Scientist: The target is a C-type lectin domain-containing protein from Drosophila.

Target sequence: MKRSLLFLLGVCLYSALAYNFNYPSDPEITVTCDDGEIHNYVRIGEKYYFHGGSKVTWFQAAHICRRFGGDLALIESAEEMQILSDYLADADRHAWYWISGNDLVSVHKFMSITNGQPLKFFSWSGGQPDFPGVEQCMHLWFRDSAFRMNNWKCLEKADFLCQRQNMTRCSDNC

Starting minibinder: MELEELDEEGLGKIPPELLEMLAEVFLGMPSDKQAYYVASAVLPEQGYDLDIDQRTVVVDKALEIARRIKAAAEQ

Predicted starting complex, target first:
């Protein structure tokens, strides 16, 4: 009984201490859920895309997109890429936008954090990807008159692009 | 060469001398990405604490200057 009680108390204390080791608070983002709706988006087929409007790490962006009821954007075709490029260029062509792809698990094997599958569509800017094992997160940047894919250091703070299936309500997704 | 004004998101005016120095360094760079690494090291040492969007404005202006210098030298 005493060993079991001490073990249970140790597990509870460890869990409370582990819980208190939180990632730093996200910076304030400019995307708002006014009246339960996201207002600055573009629809492509059954997906809705929107940018965050603040600068965060790739990991923070993945969490924030989930809190808006979506995921980091998974771009699946040249048509989607072109529409998104025009949308983002109207917003800020100097901005960098985090997207779903990463090769964190296996260098040069880009996987979607959004659906857990290998990426099938790429639109790399010239000479990309490079710096294997150092730059492992994907973003969009404006090159050659369009937004194109690049890999970069995952801890850089940049804007981000989310996708959702529905825009009926904003929600926190725990 | 008269530099175009930067689109300043709260930056103030970046000195033309800094842009020209970056442009000369960028002439030797193999890619635009290498320019971002150089700028990430140089700009803080010059007293500029810039986010990636602001660094992109500076880097792209300096890359344009570098392209103009290269084109002029080839004539």
């Amino acid at each position: 009984m005493k060993r079991s009680l001490l073990f249970l108390l140790g597990v509870c204390l460890y869990s409370a201490l582990a819980y208190n080791f939180n990632y730093p608070s996200d910076p304030e983002i400019t995307v708002t859920c006014d009246d339960g709706e996201i207002h600055n988006y573009v629809r492509i087929g059954e997906k809705y895309y929107f940018h965050g409007g603040s600068k965060v790490t790739w990991f923070q962006a993945a969490h924030i997109c989930r809190r808006f009821g979506g995921d980091l954007a998974l771009i699946e075709s040249a048509e989607e890429m072109q529409i998104l490029s025009d949308y983002l260029a109207d917003a800020d062509r100097h901005a960098w936008y985090w997207i779903s792809g990463n090769d964190l698990v296996s260098v040069h094997k880009f996987m979607s954090i959004t659906n857990g599958q290998p990426l099938k569509f790429f639109s790399w800017s010239g000479g990309q990807p490079d710096f294997p094992g150092v730059e492992q997160c994907m973003h969009l940047w404006f090159r050659d008159s369009a937004f194109r894919m690049n890999n970069w250091k995952c801890l850089e703070k940049a804007d981000f692009l989310c996708q959702r299936q529905n825009m009926t309500r904003c929600s926190d997704n725990c | 060469m008269e530099l175009e004004e930067l689109d300043e998101e709260g930056l103030g005016k970046i000195p033309p001398e800094l842009l020209e120095m970056l442009a000369e360094v960028f002439l030797g760079m193999p890619s635009d990405k290498q320019a971002y690494y150089v700028a990430s090291a140089v700009l803080p040492e010059q007293g500029y604490d810039l986010d990636i969007d602001q660094r992109t404005v500076v880097v792209d202006k300096a890359l344009e200057i570098a392209r103009r210098i290269k084109a002029a030298a080839e004539q």

Colleague: Every structure here, and every gain, loss or lack of change, is a computed estimate rather than a measurement.

Scientist: With the starting design as the reference, what does K33E do to the binder?

Colleague: It ranks worse, and the mutant cannot be placed reliably on the target. K33, in helix 2, forms salt bridges with the target's D130 and E135 and hydrogen bonds with its Q128, N150 and N151. Glutamate would bring negative charge to an already acidic site, a likely cause.

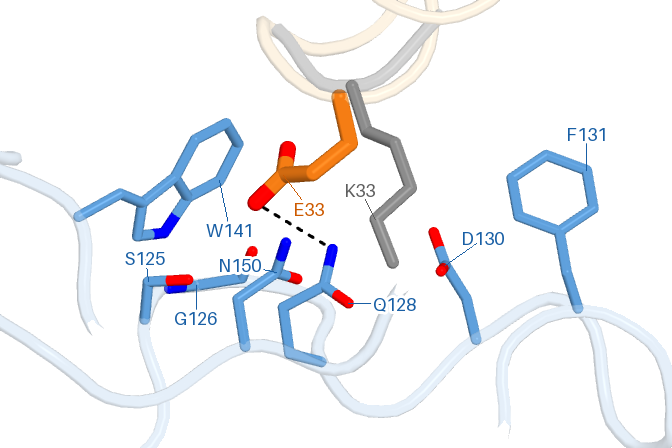
K33E near target Q128, D130 and F131, with the old side chain gray, the new one orange and target residues blue. In every panel, a dashed line is a polar contact in that particular model; only those that persist from model to model count as bonds in the text.

Scientist: What about K33V+Q34D+R55S+D60L?

Colleague: That ranks far worse, with no dependable binding geometry. It removes the charges that pair K33 with target D130 and E135, R55 with target E156, and D60 with target R143. Q34 only grazes target F131. Losing those salt bridges plausibly matters, but no single edit can be blamed.

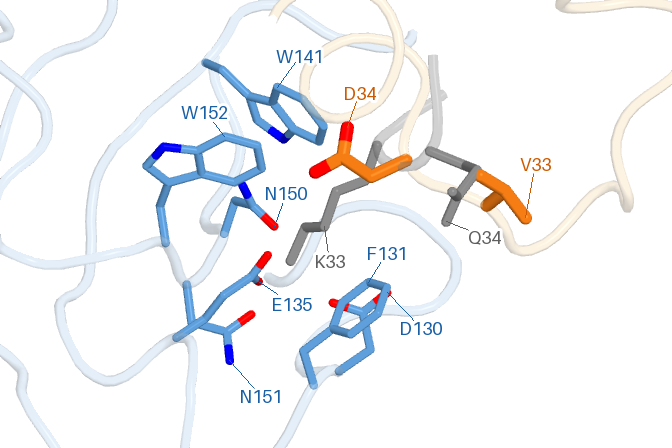
K33V and Q34D overlaid on the reference pose, near target D130, F131 and E135.

Scientist: And Y37E+D53Y+T56H+V57L?

Colleague: This mutant is predicted to bind worse, and its position is uncertain. In the reference, Y37 lies against target F131 and W152, while helix 3 uses D53 to pair with target K55, and T56 and V57 to touch target H94. With both helices altered, the cause stays open.

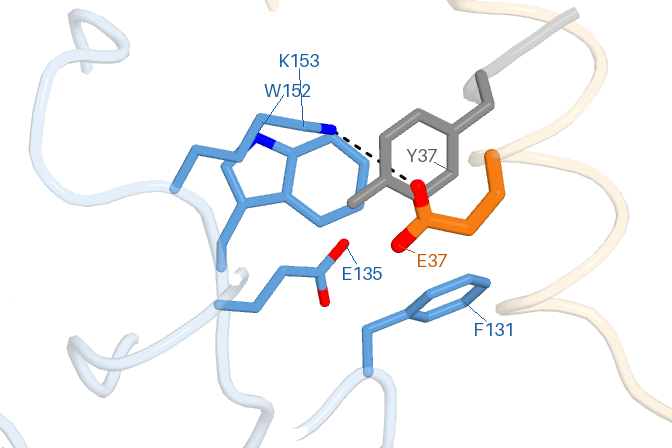
Y37E beside target F131, E135, W152 and K153.

Scientist: How does D53L fare alone?

Colleague: It is predicted to be damaging, again without a trustworthy placement. D53 sits between opposite charges on the target, pairing with K55 while lying close to D92. Leucine can pair with neither, so it may be too hydrophobic for this spot.

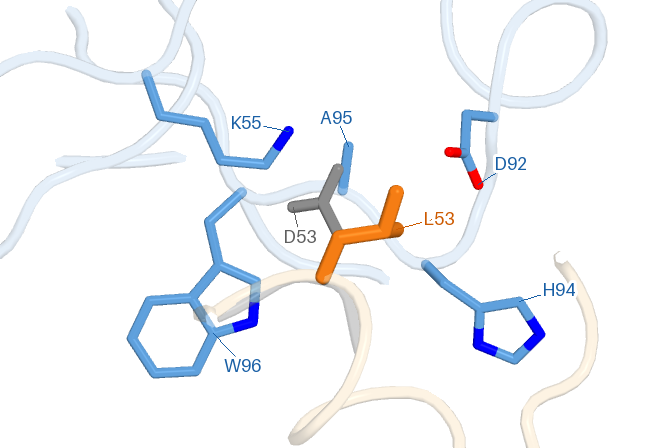
D53L among target K55, D92, H94 and A95.

Scientist: What happens with K33Q+Y36R+D51E+I52P?

Colleague: The mutant ranks far worse, and how it would dock is unclear. K33 loses its charge, and arginine replaces a ring that rests on target W96, W141 and R143. D51, the partner of target K55, lengthens. Proline replaces I52, which touches target W96 and A158, and could distort helix 3. Their effects cannot be separated.

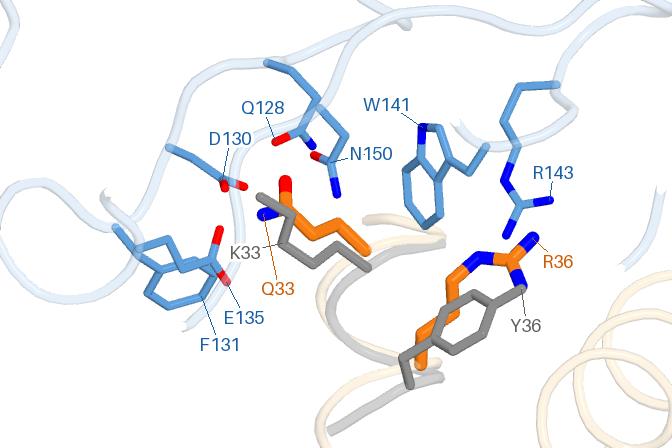
K33Q and Y36R overlaid on the reference pose, near target D130, E135, W141 and R143.

Scientist: And Y37E by itself?

Colleague: The modelled interface improves, making this the new reference. Glutamate keeps tyrosine's contact with target F131 and W152, gives up the hydrogen bond to target E135, and forms a salt bridge with target K153. That pairing may outweigh the like charge of E135. The binder's K33 also shifts its packing from target D130, F131 and E135 to N150. So Y37E alone does not explain the earlier combination's setback.

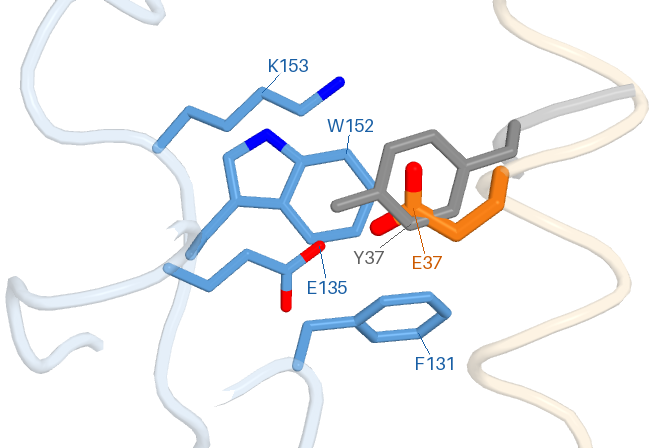
Y37E with target F131, E135, W152 and K153.

Scientist: What does D32E do?

Colleague: It ranks worse. D32, in helix 2, both nestles against target R143 and forms a salt bridge with it. Glutamate keeps the bridge but loses the packing, suggesting that the shorter acid fits better.

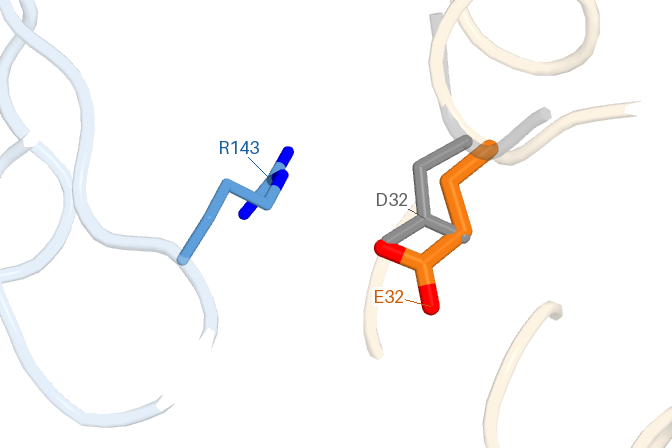
D32E beside target R143.

Scientist: How about Y36F+V38F+D53R+T56N?

Colleague: This is expected to be a stronger binder, and it becomes the reference. F36 stays on target W96 and W141 and reaches W152, though it loses tyrosine's contacts with R143. R53 switches partners from target K55 to D92, turning a likely repulsion into a salt bridge, and leans on H94. N56 keeps threonine's hydrogen bond to the backbone of target H94 and trades the one to W96 for one to R143. Position 38 makes no lasting target contact either way. All these edits carry forward, but none can be credited individually.

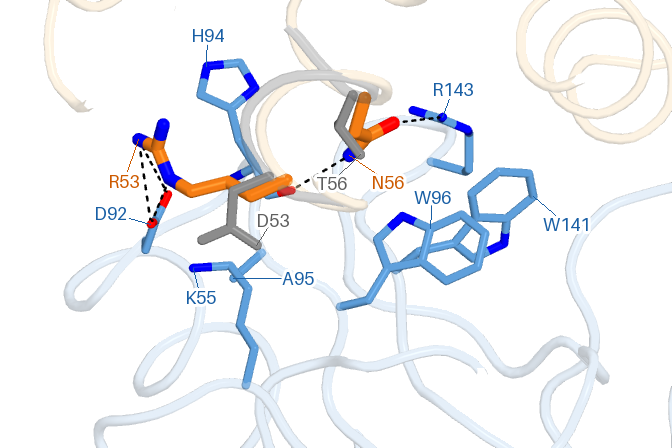
D53R and T56N near target K55, D92, H94, W96 and R143.

Scientist: What about D32Q?

Colleague: The modelled interface deteriorates. Glutamine still lies against target R143 and hydrogen-bonds to it and to D144, but the salt bridge is gone. Together with D32E, this suggests that both aspartate's charge and its length matter.

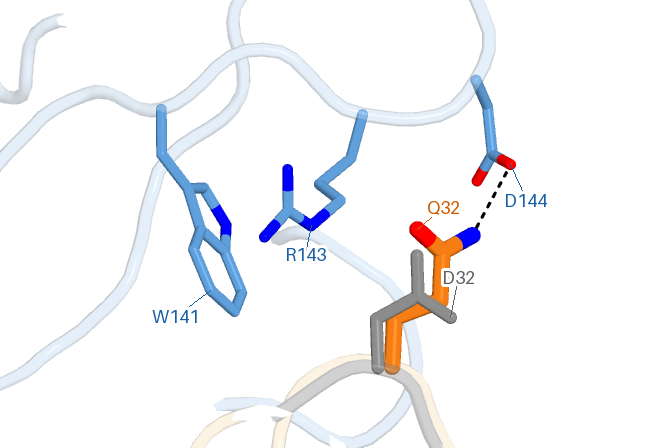
D32Q near target W141, R143 and D144.

Scientist: And V59W?

Colleague: It is expected to be a much weaker binder. At this helix 3 position, valine and tryptophan alike only brush target R143. Elsewhere, F36 loses contact with target W141, while K33 gains contacts with target D130, F131 and N151. The bulky ring may disturb the fit indirectly, but the contacts do not explain so large a drop.

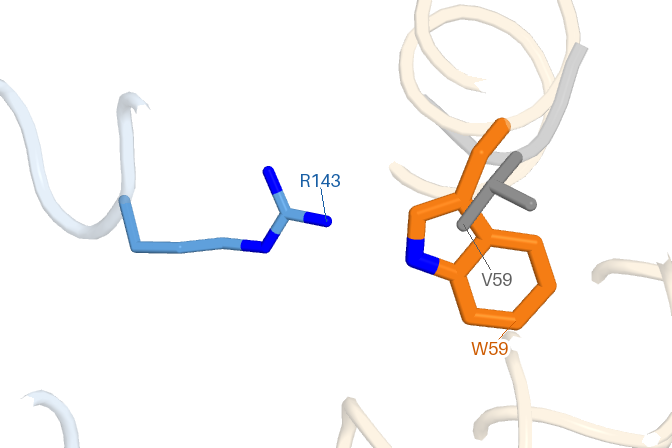
V59W near target R143.

Scientist: What comes of R55A?

Colleague: The mutant is predicted to bind worse. Alanine cannot keep the binder's salt bridge to target E156. D51 also loses its pairing with target K55, and I52 its contact with target A158, so the arginine may help hold this end of helix 3 in place.

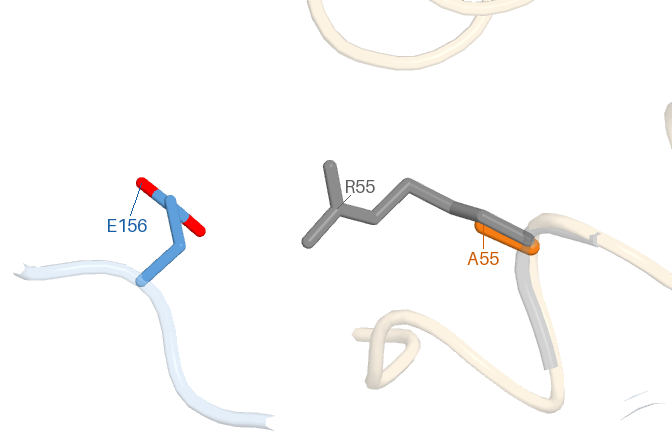
R55A near target E156.

Scientist: And F36N+E37Q+R55Q+V59I?

Colleague: It ranks far worse, and no convincing arrangement emerges. It removes the ring lying on target W96, W141 and W152, neutralizes E37 and takes away the charge that pairs with target E156, while enlarging the peripheral V59. Losing aromatic packing and a salt bridge could explain the result, though each edit's share is unknown.

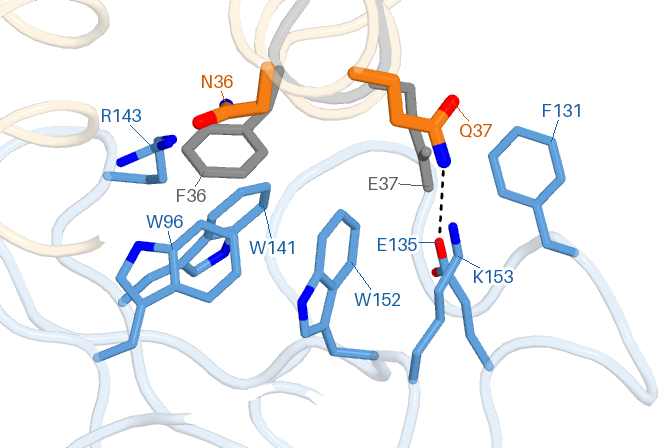
E37Q and F36N near target W96, F131, W141 and W152.

Scientist: What does D51E do alone?

Colleague: It is predicted to be tolerated, ranking about the same, so the reference stays. D51, in the loop before helix 3, forms a salt bridge with target K55, which glutamate hardly reaches. I52 also loses contact with target A158. Those contacts appear dispensable here.

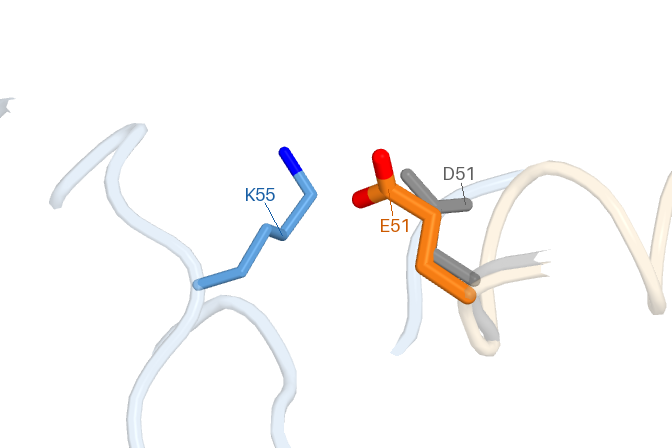
D51E beside target K55.

Scientist: How about A72E?

Colleague: The ranking is essentially unchanged, and the edit is not kept. Neither alanine nor glutamate, near the far end of helix 3, makes a persistent contact with the target, which fits the neutral result.

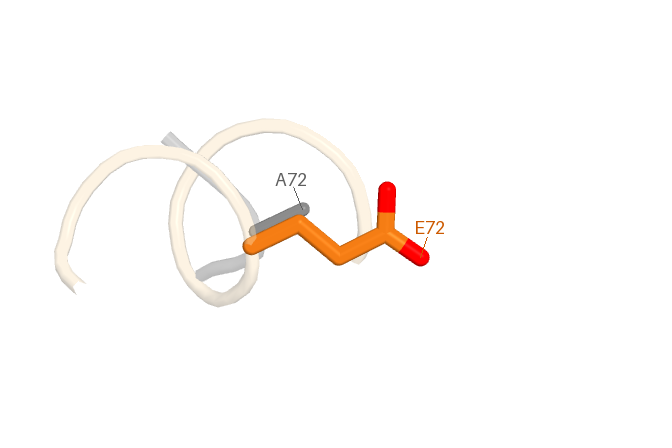
A72E, with no target residue close enough to be drawn.

Scientist: And R55H?

Colleague: It is predicted to be severely damaging. Histidine, shorter and mostly uncharged, loses the salt bridge to target E156, and I52 loses its contact with that residue too. This supports a need for arginine's reach and charge, although the contacts leave unclear why histidine costs more than alanine.

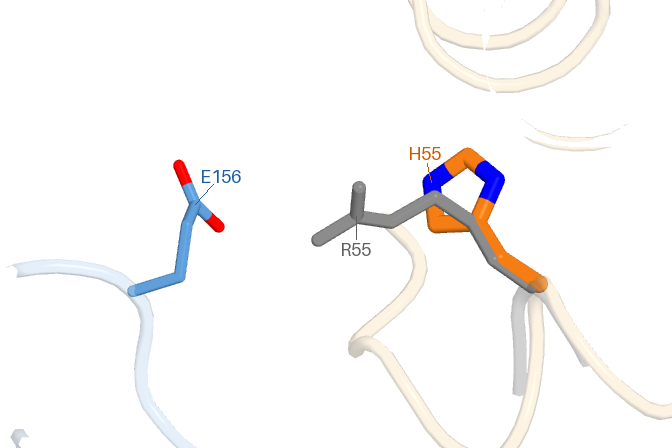
R55H near target E156.

Scientist: What about N56H?

Colleague: The mutant is predicted to bind better and becomes the reference. Histidine keeps asparagine's hydrogen bonds to target R143 and the H94 backbone, along with its packing on W96. It adds packing on H94 and a hydrogen bond to W96. A ring with polar nitrogens seems well suited to this aromatic yet polar site. Meanwhile, F36 exchanges target W152 for R143, and K33 settles against target D130. Histidine here also appeared in an earlier combination that ranked worse, so a group's result need not apply to each member.

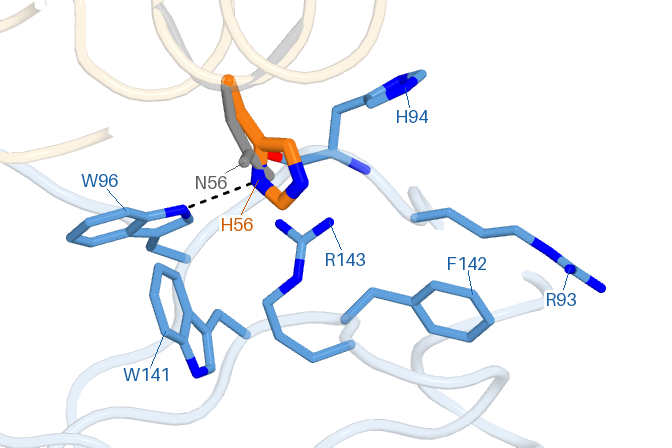
N56H among target H94, W96, W141 and R143.

Scientist: Which design comes out best overall?

Colleague: That latest reference, which carries Y36F+Y37E+V38F+D53R+T56H relative to the start. It ranks far better than the starting design, and its interface is predicted with confidence.

Final sequence: MELEELDEEGLGKIPPELLEMLAEVFLGMPSDKQAFEFASAVLPEQGYDLDIRQRHVVVDKALEIARRIKAAAEQ

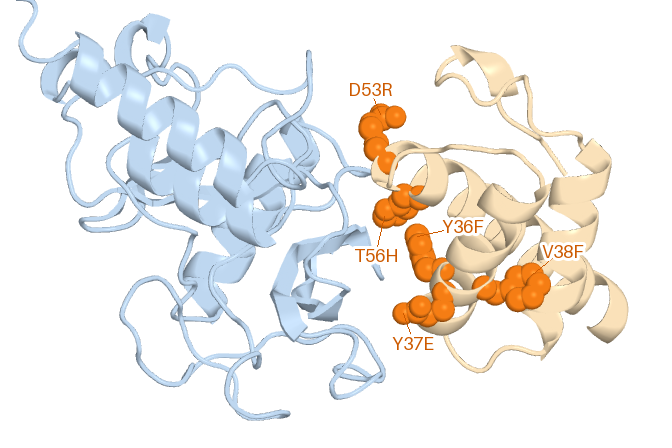
The final complex, with the target pale blue, the binder pale orange and side chains that differ from the start as orange spheres.

Scientist: So what does this target want from a binder?

Colleague: The predictions favor matched charges around an aromatic center. On helix 2, that means a short acid, D32, against target R143, and K33 reaching target D130 and E135. An aromatic ring at 36 covers target W96 and W141. Glutamate is preferred to tyrosine at 37, beside target F131 and W152, although its salt bridge to K153 does not persist in the final model.

On helix 3, they favor R55 for target E156 and H56 for packing and hydrogen bonding around target H94, W96 and R143. R53 pairs with target D92, though it arrives only as part of a group. I52 and V57 supply hydrophobic contact and D60 another salt bridge to target R143, but none is tested alone. Positions 51 and 72 tolerate glutamate.

The predictions argue against reversing the charge at 33, lengthening or neutralizing D32, shortening and neutralizing R55, or placing leucine at 53 or tryptophan at 59.